# A nanobody interface with ribosomal protein bL21

Target, large ribosomal subunit protein bL21 from Acidobacteriota: MSYAVISAGGKQHKVAVGDQIRVEKMEAGVGDKVTFDQVLALQTDGGLQVGRPVLKGARVVGRVVAQDKAKKVLIFKKKRRKQYRRTRGHRQPFTAVVVEEIHAG

Starting nanobody (VHH): DVQLVESGGGLVQPGGSLRLSCAASESIASLLALAWYRQGPGEQRELVAVIFTGGIILYADSVKGRFTISRDNAKNMVYLLMSNLRPEDTAVYYCNRDEEGPWGQGTQVTVSS

Predicted structure:
Amino acid sequence: MSYAVISAGGKQHKVAVGDQIRVEKMEAGVGDKVTFDQVLALQTDGGLQVGRPVLKGARVVGRVVAQDKAKKVLIFKKKRRKQYRRTRGHRQPFTAVVVEEIHAG
Amino acid sequence: DVQLVESGGGLVQPGGSLRLSCAASESIASLLALAWYRQGPGEQRELVAVIFTGGIILYADSVKGRFTISRDNAKNMVYLLMSNLRPEDTAVYYCNRDEEGPWGQGTQVTVSS
Repeated sequence: MSYAVISAGGKQHKVAVGDQIRVEKMEAGVGDKVTFDQVLALQTDGGLQVGRPVLKGARVVGRVVAQDKAKKVLIFKKKRRKQYRRTRGHRQPFTAVVVEEIHAG
Repeated sequence: DVQLVESGGGLVQPGGSLRLSCAASESIASLLALAWYRQGPGEQRELVAVIFTGGIILYADSVKGRFTISRDNAKNMVYLLMSNLRPEDTAVYYCNRDEEGPWGQGTQVTVSS
């Protein structure tokens, strides 16, 4: 079984074909293919590879299955009396993607 | 460049265990990935395990289930715990942040009956 580690939206994801991940909002419609070219590592039948920081030519292709928004996060840079803010009131926009293909390049 | 020094190797019987250590000259917290490699007699250097800043860990199939990589950012250390060692694990083991070098001297692991 092949899998990859990708960087998308500043976050690292370990993915295999069939996995669903949430990434920072992308401009794509539901059903569209999207490509992740920031591949940090690959595990294939040929072995484990790691990039410097990316494996050139490698890519992961996914299909958008949802476009949704995370709840809005009420974050203040306060050091005094507003020491606590509940974060459940904010959603960050995200795109849900099912991984369809992993290419070693 | 971050200097990485390997230690903890030795002679061990098949089925035995060793813990390798990798000491870094500066903070490893900001390094995207840290990895263990090995090179057996007459063989090419191969990637054994990698640990990413986000906590994702990958292992080569040949060591999966037997080796454990970990990092301690407070001590600037990376570890490789090797269990159920086999003669095929005999190699010089290296710690590195990428494959470009320079490589340290490594630490020799010899698994022999």

## The site

The site is a set of target strands with a hydrophobic patch formed by V5, L40, A41, L48 and V50. Target Y3, Q12, H13, K14, Q43 and Q49 add polar groups, and an adjoining loop carries R52 and P53.

In the starting design, F52, I56 and L58 of CDR2 cover the patch together with framework L47. Binder L32 in CDR1 rests on target L40 and P53, while D98 and E100 in CDR3 lie against target R52. Hydrogen bonds link the backbone of binder G54 to target Q12, and binder D61 to target Q43.

Numbering is sequential along each chain and follows no antibody scheme. All structures and binding effects here are model predictions, so experiments might show otherwise. Each variant is built on the incumbent, the best design so far, and compared with it.

## CDR1 and CDR2 along the target's strands

The L32V+L58W variant is predicted to bind less tightly than the incumbent, which is the starting design. Binder V32 keeps the leucine's contacts with target L40 and P53. Binder W58 leaves target Y3, V5 and K14, lying instead on G47 and L48 and hydrogen bonding to Q43, while binder L47 and F52 come off target V50. The indole may be too bulky for the leucine's place, although the pair does not isolate either change.

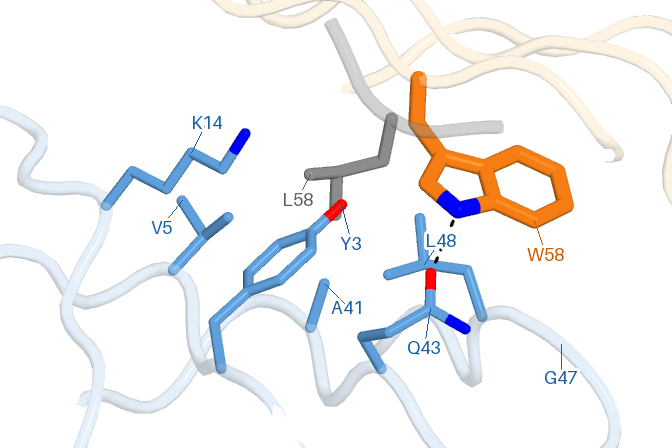
L58W beside target V5, K14, Q43 and L48, with the old side chain in gray, the new one in orange and target residues in blue. In every panel, a dashed line is a polar contact in that particular model; the description keeps to bonds found in a majority of the models.

Per the model, binding after I56D+L58I moves sharply downward. In the incumbent, binder I56 lies across target V5, Q12, H13 and K14, and binder L58 meets target Y3, V5, K14 and L48. The variant puts a charge and a β-branched side chain into this packing and cannot be placed reliably on the target, so contacts cannot show which matters more.

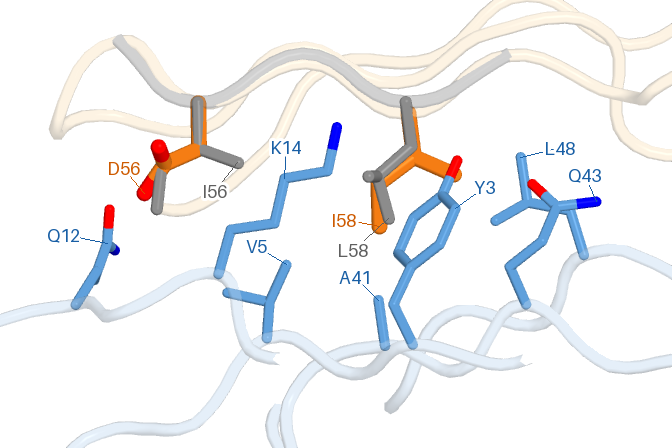
I56D+L58I laid onto the incumbent's pose, near target Y3, V5, Q12, K14 and L48.

Under I56G+Y59L, predicted affinity goes down steeply. Glycine removes the binder side chain that spans target V5 and Q12 to K14, while leucine replaces a tyrosine that only grazes target Y3, Q43 and L48. No dependable binding geometry emerges. Lost packing and a looser CDR2 backbone are plausible causes, but neither change is tested alone.

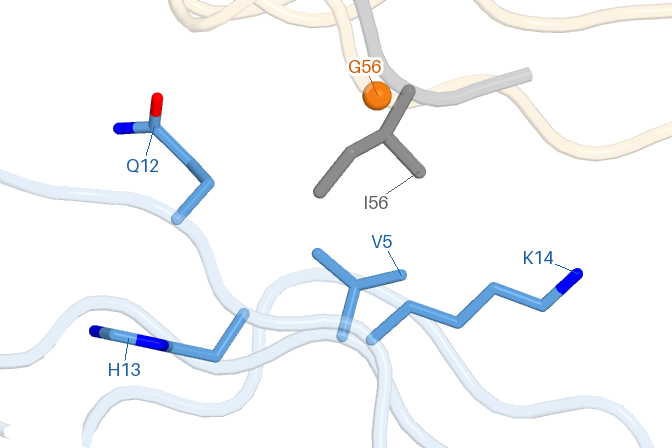
I56G with target V5, Q12, H13 and K14.

If the binder acquires L32M, the complex is expected to be about as stable as before. Methionine touches target L40 and P53 just as leucine does. This spot seems to accept either hydrophobic side chain, with no reward for extra reach, and L32 stays.

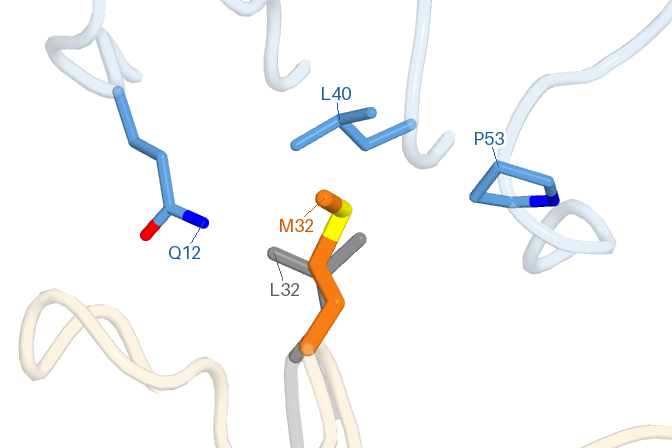
L32M with target Q12, L40 and P53.

V50T+I56D in CDR2 strongly disfavors binding in the model. Binder V50 only brushes target L48 and V50, and threonine keeps its shape while adding a hydroxyl. With the aspartate, this makes the face offered to the hydrophobic patch more polar, which may be the difficulty. The variant has no trustworthy placement from which to divide the blame.

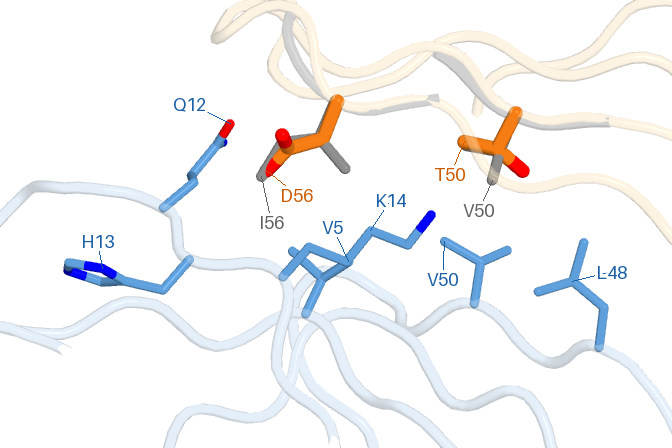
V50T+I56D laid onto the incumbent's pose, near target V5, K14, L48 and V50.

Y59R leaves predicted binding essentially unchanged. Where the tyrosine makes only glancing contact, binder R59 forms a backbone hydrogen bond to target Q43, which needs no particular side chain. Binder V50 takes over from F52 in touching target V50, and binder L58 loses target Y3. The gains and losses appear to cancel, and the change is not kept.

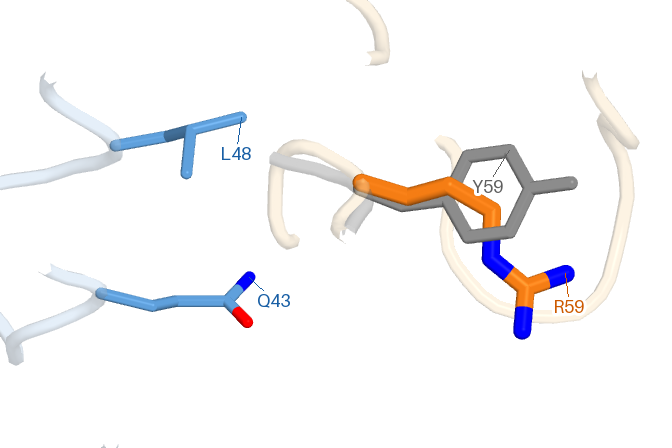
Y59R with target Q43 and L48.

The Y59W variant is predicted to bind less tightly than the incumbent. Binder W59 gains the same backbone bond to target Q43 as the arginine, with the same exchange of partners at target V50. That bond evidently does not guarantee an improvement, and the contacts do not explain why tryptophan fares worse.

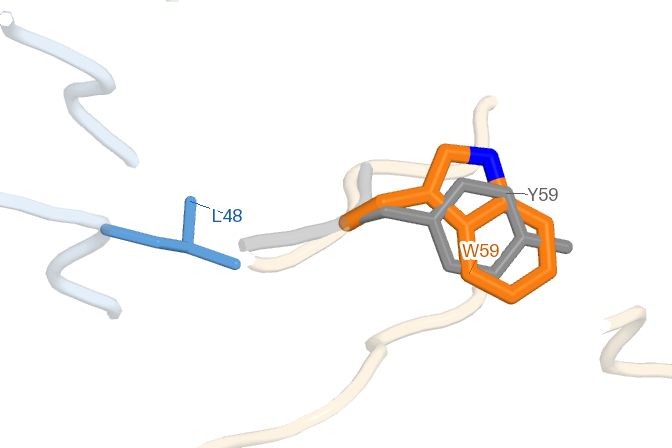
Y59W with target L48.

Per the model, binding after V50Y+I56R falls far below that of the incumbent. Compact aliphatic side chains give way to a large ring near target V50 and a long cation near target K14, and no convincing complex forms. Crowding or charge repulsion could be responsible, though the changes cannot be separated. The starting design remains the incumbent.

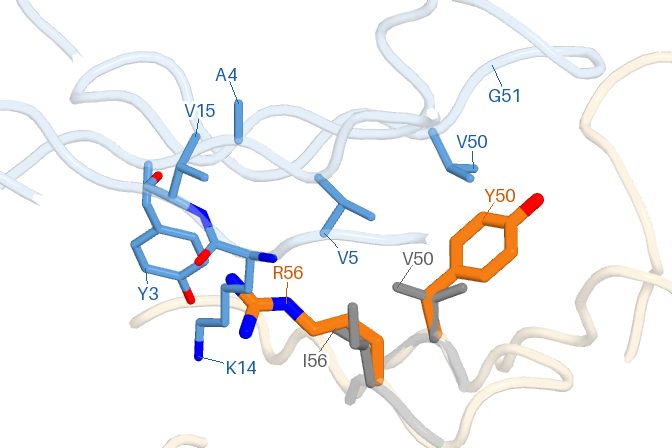
V50Y+I56R laid onto the incumbent's pose, near target Y3, V5, K14, V50 and G51.

## Target Q12 and the stretch from V50 to R52

Under T53S+E99Q, predicted affinity goes up. Binder position 53 only skims target Q12, whether it holds threonine or serine. In CDR3, E99 lightly touches target V50 and R52, whereas Q99 grazes only target V50. Elsewhere, binder V50 settles against target V50 and binder L47 loses target Q49. These small shifts do not clearly explain the gain, and neither the lost methyl nor the lost charge can take the credit alone. Both changes pass into the new incumbent.

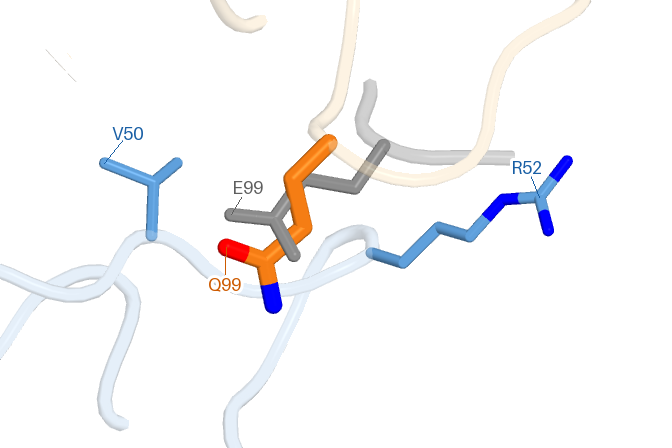
E99Q with target V50 and R52.

If the binder acquires G54D, the complex is expected to be less stable. The aspartate retains the glycine's backbone hydrogen bond to target Q12, lies against that residue and adds a bond to its backbone. The added contacts therefore do not account for the result. Glycine may permit a loop conformation that aspartate strains, or the carboxylate may be costly to take out of water. G54 stays.

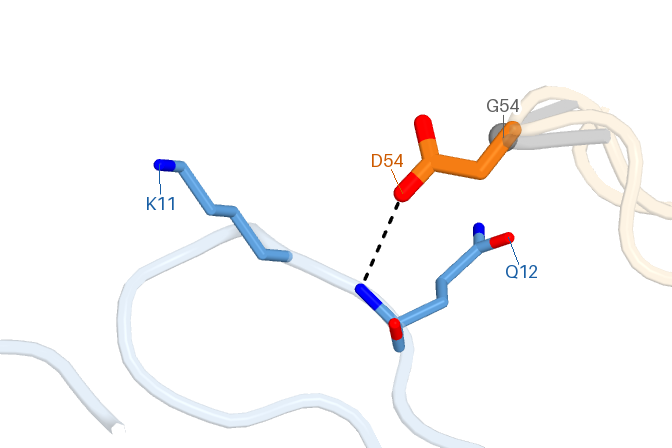
G54D with target K11 and Q12.

A33Y in CDR1 favors binding in the model. The alanine has no lasting contact with the target, but tyrosine reaches target V50 and hydrogen bonds to the backbone of target G51. Binder L47 also regains target Q49. Tyrosine seems well matched to this junction of strand and loop, offering a ring to the hydrophobic side chain and a hydroxyl to the main chain. A33Y joins T53S+E99Q in the incumbent.

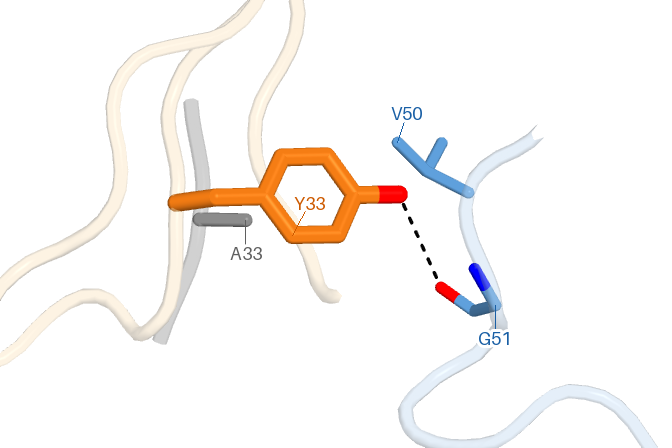
A33Y with target V50 and G51.

V50R greatly weakens predicted binding. The binder's arginine still touches target V50 and adds a hydrogen bond to the backbone of target G51. However, binder Y33 loses its packing against target V50, binder L32 leaves target L40, and binder L47 leaves target Q49. The long, charged side chain probably competes for the surface that Y33 already covers, and the valine is retained.

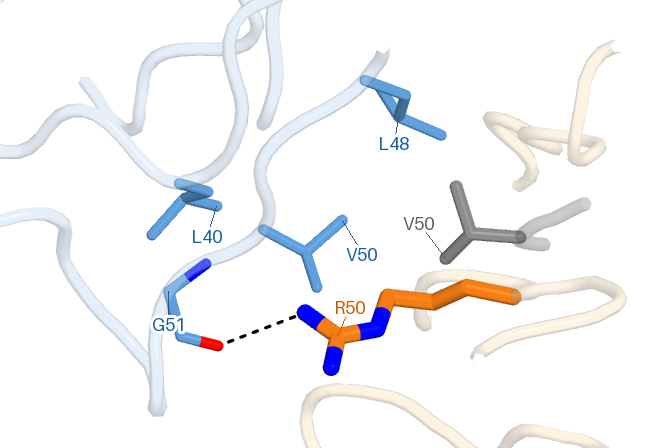
Binder V50R with target L40, L48, V50 and G51.

## CDR2 around target V5

The variant with I56D as its only new change is predicted to bind about as tightly as the incumbent. The aspartate gives up target V5, Q12 and H13 but stays against K14, whose charge complements its own. Binder I57 gains a backbone hydrogen bond to target K14, and binder L32 loses target P53. Polar interactions may thus offset the lost packing. This casts suspicion on L58I and V50T in the earlier pairs, although the incumbent has changed since then and may now tolerate aspartate better. I56 stays.

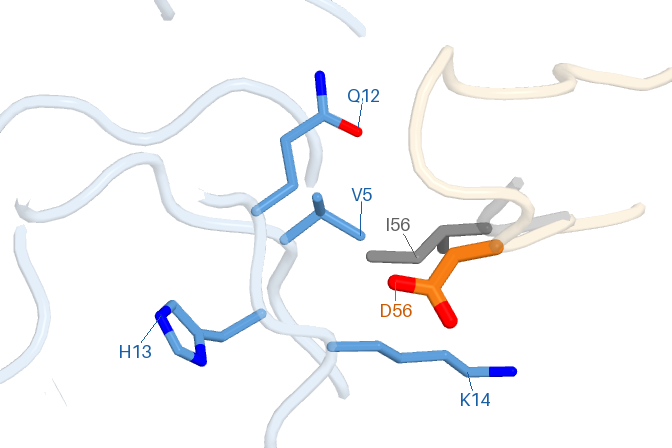
I56D with target V5, Q12, H13 and K14.

Per the model, binding after F52E drops a long way. The binder's phenyl ring sits on target V5, L40 and A41, and with glutamate in its place no reliable pose is found. These nonpolar side chains offer a carboxylate nothing to pair with, so the change probably both removes central packing and makes burial costly.

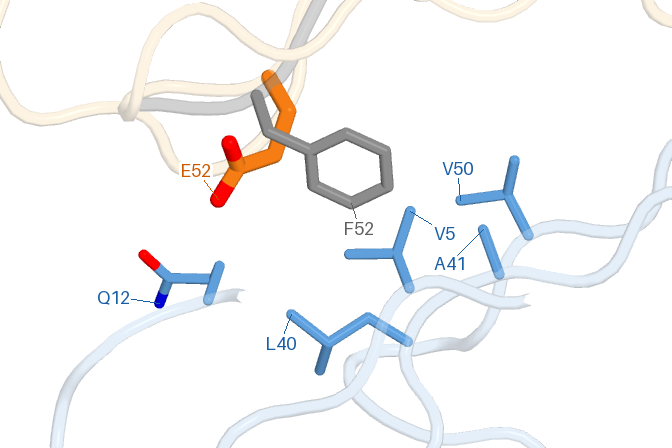
F52E with target V5, Q12, L40, A41 and V50.

Under F52W, computed affinity goes down sharply. Tryptophan keeps target V5, L40 and A41 and extends to Q12 and V50. At the same time, binder L32 loses target L40 and P53, and binder Y33 loses its hydrogen bond to target G51. The larger ring appears to push CDR1 out of position, suggesting that size matters here as well as hydrophobicity. F52 is retained.

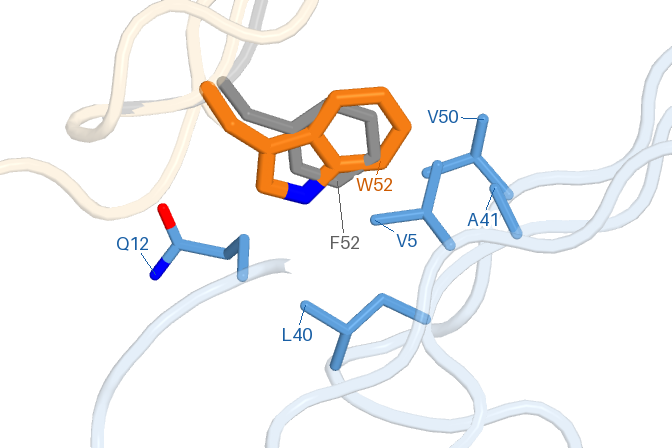
F52W with target V5, Q12, L40, A41 and V50.

If the binder acquires L58M, the complex is expected to be more stable. Methionine keeps the leucine's contacts with target V5 and L48 and trades K14 for Q43. Binder Y33 now also lies against target G51, and framework Y37 hydrogen bonds to target R52, although binder L32 loses target P53. A flexible, unbranched side chain may let the whole face seat better while still covering target V5, which tryptophan at this position does not. The change is carried forward.

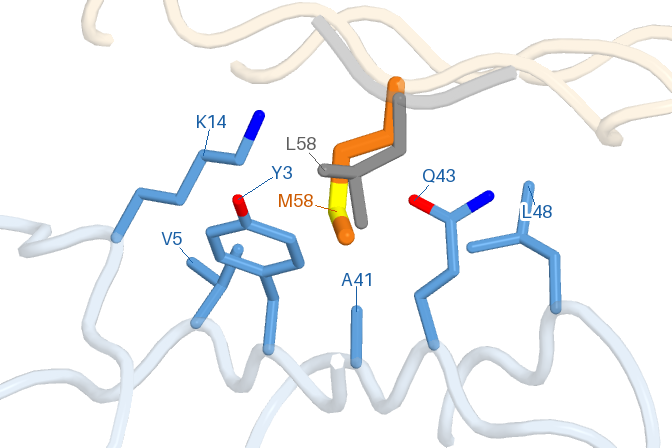
L58M with target V5, K14, Q43 and L48.

## The whole interface

The best design overall carries A33Y+T53S+L58M+E99Q. It is predicted to bind far better than the starting nanobody, and its interface is modelled with confidence.

Final sequence: DVQLVESGGGLVQPGGSLRLSCAASESIASLLYLAWYRQGPGEQRELVAVIFSGGIIMYADSVKGRFTISRDNAKNMVYLLMSNLRPEDTAVYYCNRDQEGPWGQGTQVTVSS

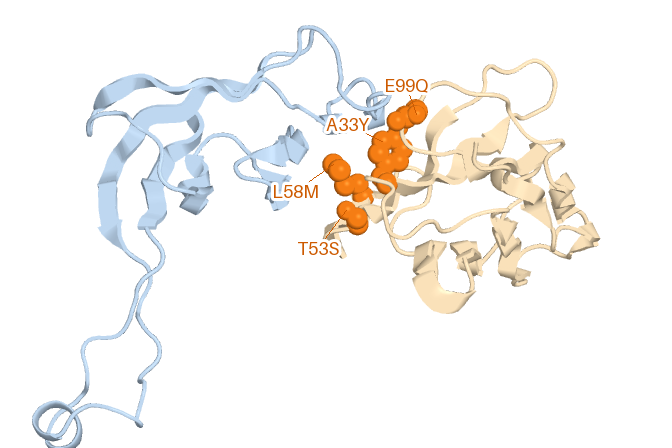
The final complex, with the target in pale blue, the binder in pale orange and the side chains that differ from the start as orange spheres.

## What this target wants from a binder

The predictions favor a hydrophobic CDR2 face with closely fitted side chains. Binder position 52 does best with phenylalanine over target V5, L40 and A41, and position 58 with methionine against target V5, Q43 and L48. Binder L47 and a small, nonpolar V50 cover the target strand from L48 to V50. Binder I56 spans target V5 and Q12 to K14, although aspartate does about as well once A33Y+T53S+E99Q is present.

Around that core, the predictions favor tyrosine at binder position 33, where it engages target V50 and the G51 backbone, and glycine at 54. In the final model, binder S53 and the G54 backbone hydrogen bond to target Q12, and binder Y59 makes a backbone bond to target Q43. Target R52 is held by a hydrogen bond from binder Y37 and a salt bridge with E100. Binder S53 and Q99 are supported only as a pair.

The changes to avoid, by prediction, are glutamate or tryptophan at binder position 52, arginine at 50, aspartate at 54 and tryptophan at 59. Tryptophan at 58 and paired CDR2 changes involving position 56 are also suspect. An added contact is a poor guide on its own: the model favors filling unused space while leaving the neighboring packing largely intact.